# Fitting a helical minibinder to phosphopantetheine adenylyltransferase

This site on phosphopantetheine adenylyltransferase from Bacillota mixes nonpolar side chains with charged groups and exposed backbone. A binder must match its shape while compensating any polar groups that it cuts off from water.

Target sequence: MKVIYPGSFDPLTLGHIDIIKRLSKMFDEVVVAVLINEHKKSVFSLEEREEIIKEQMIKDGIENVSISSFDGLLVNFAKENDIKIVARGLREVTDYEYEKNIAMFNSKLMDGLETIFLLSNPNYSFISSSGVREVATFKGDVSSFVSKEVEERIKVKFEY

Starting binder, 75 residues: DPIADYRLLSGEAEKNAARAAAEGYPEDAETVRRIQEKLEAIDLENTPPEELERQVKEVMVRFYYLLQIQAARHQ

All structures and binding effects here come from computer modelling, not measurement. Each step edits the baseline, the best design so far.

## 1. Binder positions 23 and 63

With p.Glu23Val and p.Phe63Pro, predicted affinity falls sharply. In the baseline, Glu23 hydrogen-bonds to target Tyr98, and Phe63 rests against target Phe105. The variant cannot be placed reliably, but valine cannot make that bond, and proline probably disrupts the binder's third helix.

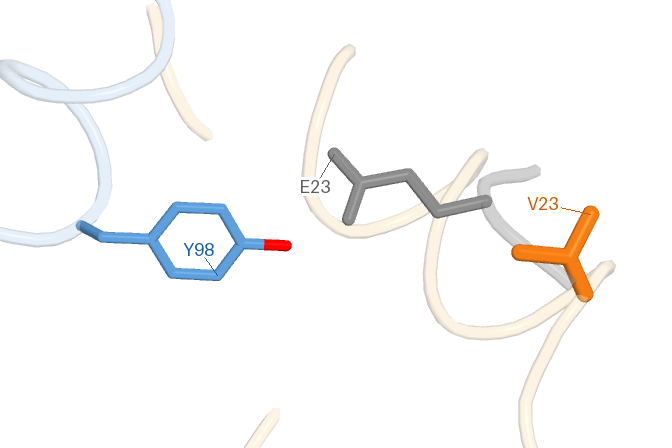
The p.Glu23Val edit, overlaid on the baseline pose near target Tyr98, with the old side chain gray, the new one orange and the target blue. Only one of the repeated predictions is pictured each time, with dashes for its possible hydrogen bonds; the text counts only contacts that most of the models share.

## 2. Binder positions 63 and 65

The pair p.Phe63Trp and p.Tyr65Trp is predicted to be harmful. Originally, Phe63 meets target Phe105, while Tyr65 lies against target Gly72 and Leu73. The larger indole rings may fit poorly, although the variant's geometry is too uncertain to tell.

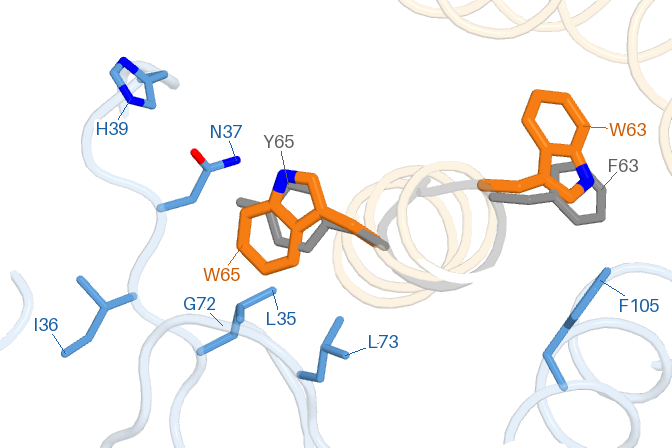
The p.Phe63Trp and p.Tyr65Trp edits, with target Gly72, Leu73 and Phe105.

## 3. Binder positions 12 and 69

After p.Glu12Tyr and p.Ile69Pro, computed binding goes down. Baseline Glu12 touches target Met104 and Phe105, and Ile69 touches target Asn37. No dependable arrangement emerges for the variant. Proline, lacking a backbone NH, may weaken the helix, but neither edit is tested alone.

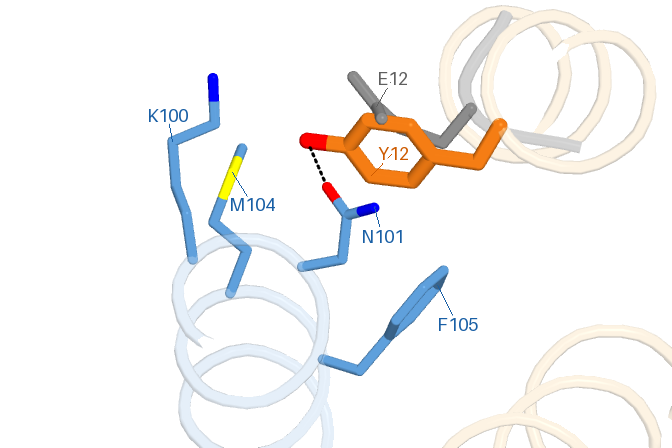
The p.Glu12Tyr edit, with target Asn101, Met104 and Phe105.

## 4. Binder position 64

The single edit p.Tyr64Val raises predicted affinity greatly and enters the baseline. Tyr64 reaches among target Leu73, Val75, Ile102, Phe105 and Leu109, hydrogen-bonding to Asn106 and the Val75 backbone. Valine keeps only the nonpolar contacts with Leu73, Phe105 and Leu109. Accommodating the large ring and its hydroxyl may cost more than the hydrogen bonds repay.

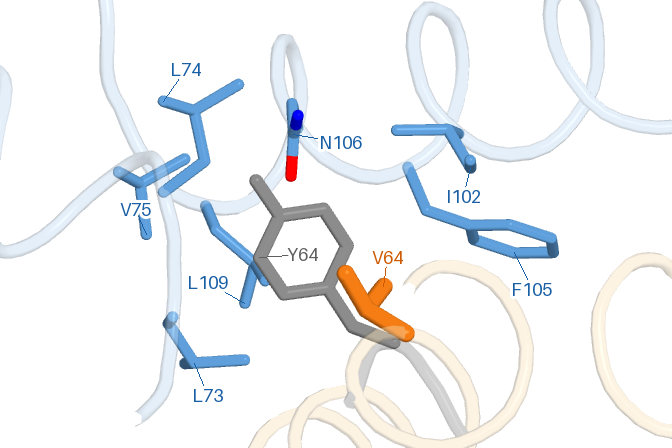
The p.Tyr64Val edit, with target Leu73, Val75, Phe105, Asn106 and Leu109.

## 5. Binder positions 67 and 68

A variant carrying p.Leu67Phe and p.Gln68Arg is predicted to bind worse. Phe67 adds contact with target Phe105. Arg68 reaches target Leu35 and keeps glutamine's bond to the Gly72 backbone, but loses that to Leu74. Binder Met60 and Val64 also lose target Phe105 and Leu109, respectively, suggesting that the added bulk unsettles nearby packing.

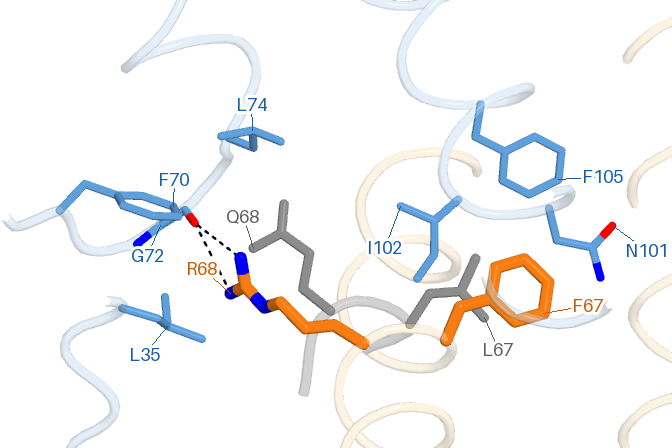
The p.Leu67Phe and p.Gln68Arg edits, with target Leu35, Gly72, Leu74 and Phe105.

## 6. Binder position 8

The edit p.Leu8Ile is predicted to be harmless, with no clear gain, so leucine stays. Either isomer lies against target Met104 and Phe105, a patch apparently indifferent to where this side chain branches.

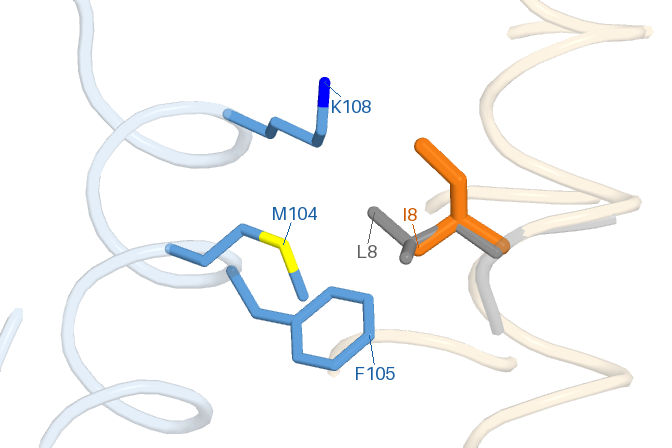
The p.Leu8Ile edit, with target Met104, Phe105 and Lys108.

## 7. Binder position 68

With p.Gln68Trp, predicted affinity falls. Tryptophan trades glutamine's bonds to the target backbone for packing against target Pro6, Leu35, Leu74, Arg88 and Ile102. Binder Val64 again parts from target Leu109, so the large ring may gain its contacts at the expense of the helix's fit.

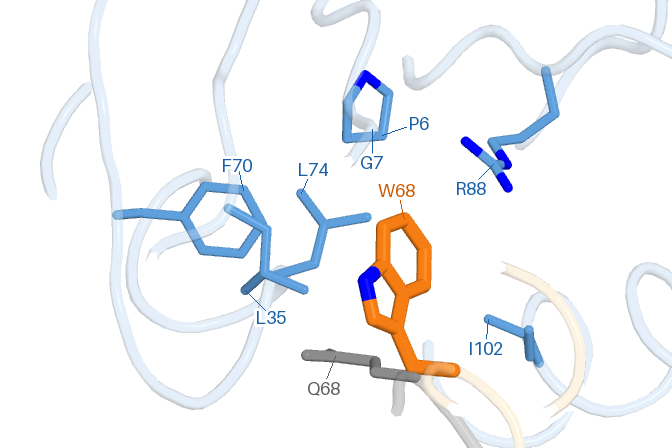
The p.Gln68Trp edit, with target Pro6, Leu35, Leu74, Arg88 and Ile102.

## 8. Binder positions 8 and 64

Combining p.Leu8Ile with p.Val64Tyr is predicted to be very harmful. Tyrosine recovers its hydrogen bonds to target Val75 and Asn106, while Ile8 touches only target Met104. Since isoleucine alone makes little difference, tyrosine is the likely cause.

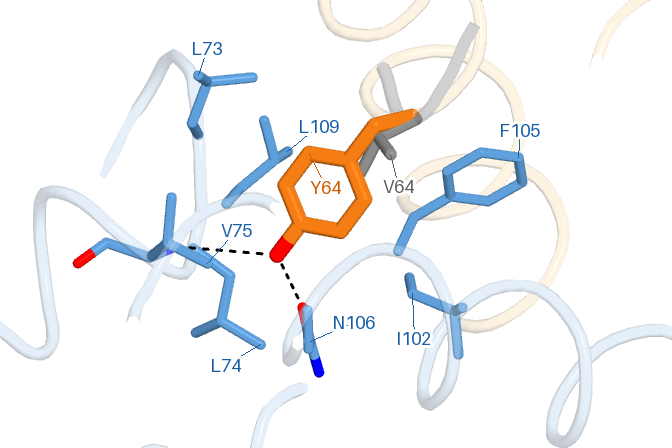
The p.Val64Tyr edit, with target Val75, Phe105 and Asn106.

## 9. Binder positions 2 and 64

Under p.Pro2Val and p.Val64Tyr, computed binding drops steeply. Neither residue at position 2 holds a lasting contact with the target. Tyr64 bonds to target Asn106 but lacks valine's contact with Phe105, and binder Val61 loses target Leu109. Suspicion again falls on tyrosine.

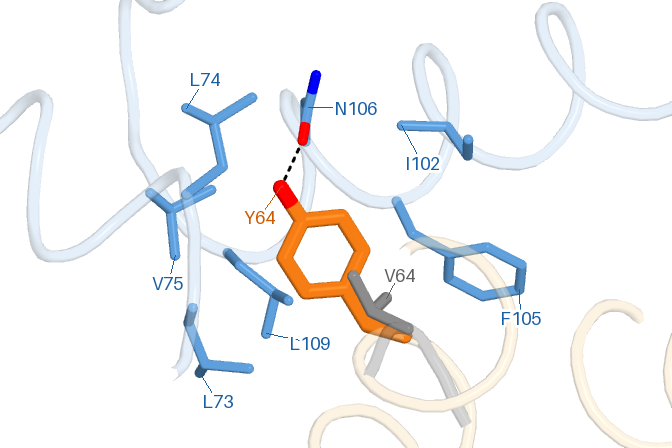
The p.Val64Tyr edit, with target Phe105, Asn106 and Leu109.

## 10. Binder positions 71 and 74

Together, p.Ala71Leu and p.His74Arg are predicted to be helpful, and both are carried forward. Where alanine only grazes target Tyr98, Glu99 and Ile102, leucine packs against them and Asp95. Arg74 keeps histidine's contact with target Tyr98 and loses a backbone bond to Arg91, but gains a salt bridge with Asp95 and hydrogen bonds to Thr94 and, through its backbone, Ser130. Filling space and pairing charges may both contribute.

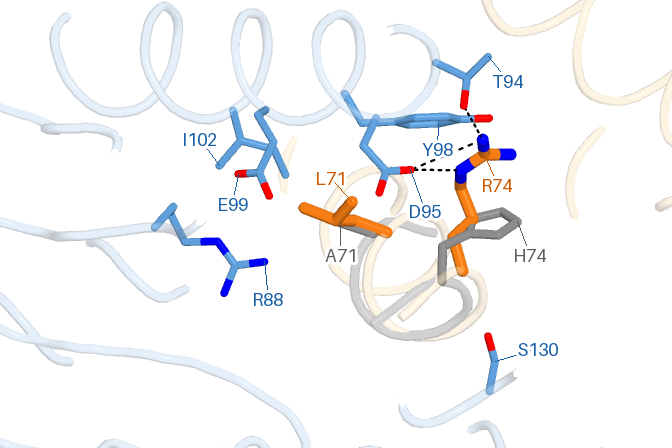
The p.Ala71Leu and p.His74Arg edits, with target Asp95, Tyr98, Glu99 and Ile102.

## 11. Binder position 68

The edit p.Gln68Met leaves predicted affinity about level and is not kept. Methionine gives up the backbone bonds to target Gly72 and Leu74 and leans on Phe70 instead. Packing by a slender, neutral chain can apparently replace those bonds.

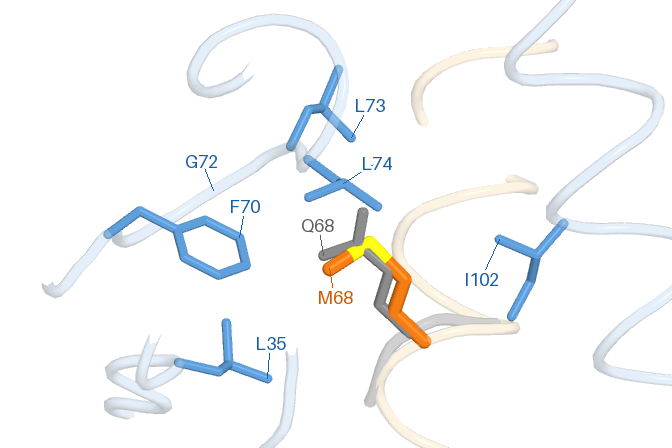
The p.Gln68Met edit, with target Phe70, Gly72 and Leu74.

## 12. Binder positions 61 and 64

With p.Val61Ile and p.Val64Tyr, the design is predicted to bind much worse. Ile61 retains target Leu109 but loses Leu73. Tyr64 restores its hydrogen bonds yet misses target Phe105, and binder Lys57 releases target Lys108 and Leu109. The pattern again suggests excess bulk at position 64.

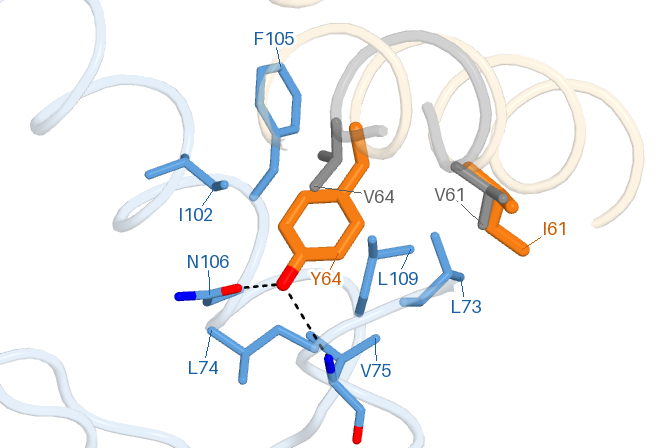
The p.Val61Ile and p.Val64Tyr edits, with target Leu73, Phe105 and Leu109.

## 13. Binder positions 69 and 75

After p.Ile69Met and p.Gln75Ser, computed binding is essentially unchanged, and the baseline stands. Position 69 switches from target His39 to Leu35. Ser75 loses glutamine's bonds to target Arg88 and Glu99 but preserves backbone pairing with Ser129 and Ser130, which may explain the tolerance.

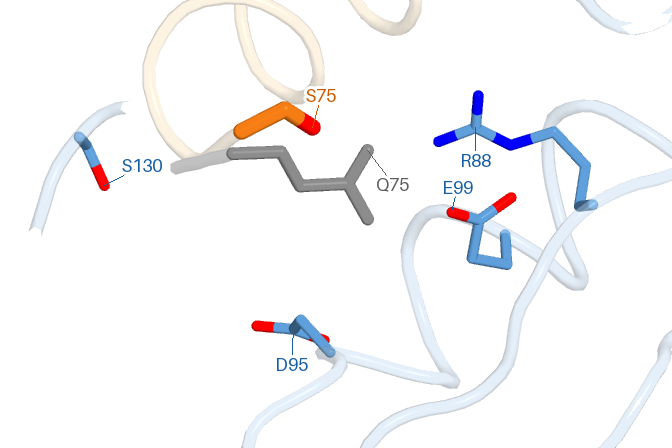
The p.Gln75Ser edit, with target Arg88, Glu99 and Ser130.

## 14. Binder positions 57 and 69

The edits p.Lys57Leu and p.Ile69Leu lower predicted affinity. Lys57 bonds to the backbone of target Lys108 and lies along Leu109, whereas leucine loses the bond and hardly reaches Leu109. Position 69 moves from target His39 to Asn37. Losing lysine is a plausible cause, though not an isolated one.

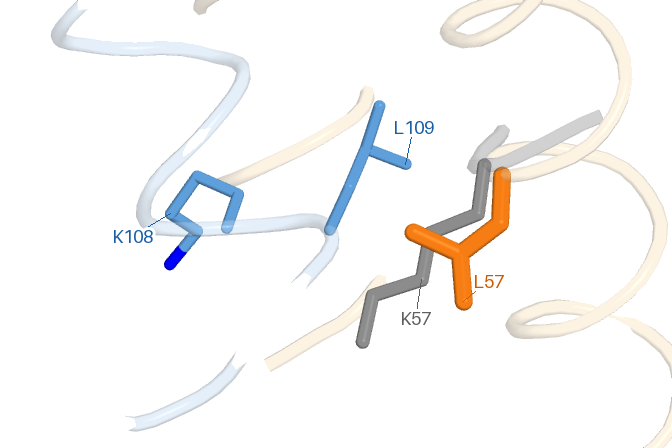
The p.Lys57Leu edit, with target Lys108 and Leu109.

## 15. Binder positions 61 and 73

Introducing p.Val61Leu and p.Arg73Trp is predicted to be strongly harmful. Leu61 keeps valine's partners, target Leu73 and Leu109. Arg73 only skims the target, while tryptophan packs against target Lys40 and bonds through its backbone to Arg133. Binder Asp5 and Lys57 lose contacts with target Lys108, hinting at a shifted fit, but the contacts do not explain so large an effect.

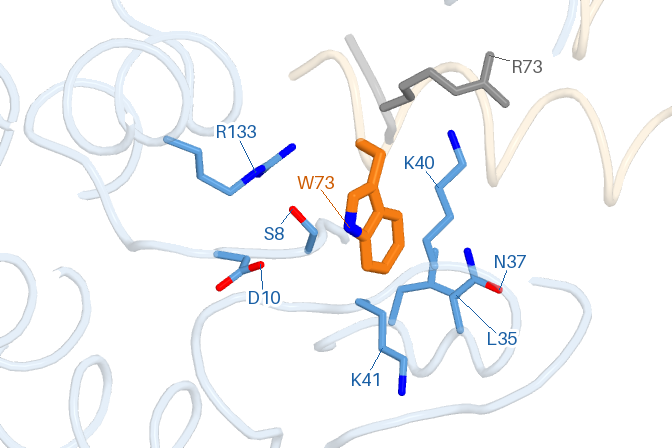
The p.Arg73Trp edit, with target Lys40 and Arg133.

## 16. Binder positions 12 and 61

With p.Glu12Val and p.Val61Ala, computed binding goes up, and both edits are kept. Val12 still touches target Asn101 and Phe105, giving up a hydrogen bond to Asn101 but removing a negative charge near Glu97. Ala61 retains target Leu109 without Leu73, and binder Leu67 gains target Phe105. Less repulsion, less crowding or both could be responsible.

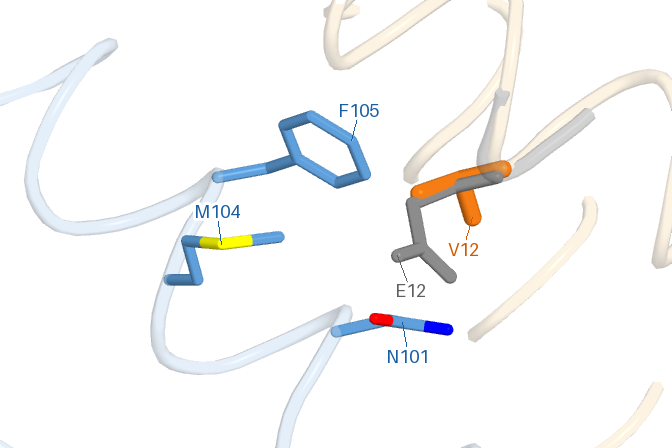
The p.Glu12Val edit, with target Asn101, Met104 and Phe105.

## What the target wants

The best design carries p.Glu12Val, p.Val61Ala, p.Tyr64Val, p.Ala71Leu and p.His74Arg, and is predicted to bind far better than the start.

Final sequence: DPIADYRLLSGVAEKNAARAAAEGYPEDAETVRRIQEKLEAIDLENTPPEELERQVKEVMARFVYLLQIQLARRQ

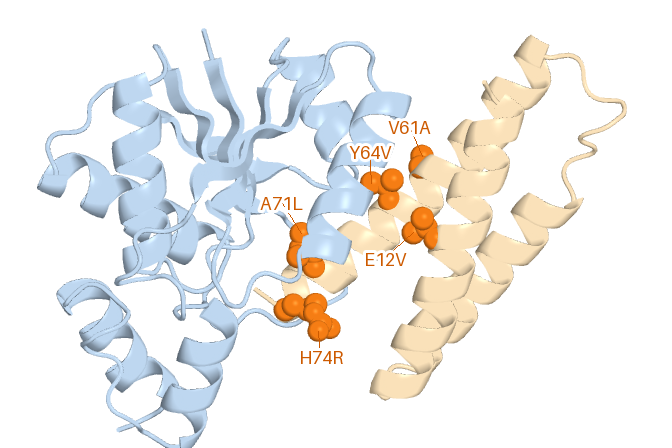
The final complex, with the target pale blue, the binder pale orange and the changed side chains as orange spheres.

The predictions favor a nonpolar binder face, built from positions 8, 9, 12, 60, 61, 63, 64 and 67, around target Ile102, Met104, Phe105 and Leu109. The clearest preference is for compact valine over tyrosine at 64. Paired edits also support neutral valine at 12 with alanine at 61, and leucine at 71 with arginine at 74.

Around this face, the modelled interface pairs binder Arg19 and Arg74 with target Asp95, and binder Asp5 and Lys57 with target Lys108. Binder position 68 accepts glutamine or methionine, and 75 appears to rely on its backbone. The predictions argue against tryptophan at 68 and, less directly, against proline within the third helix or added bulk at 61, 63, 65 and 73. Here they favor a comfortable fit over extra contacts.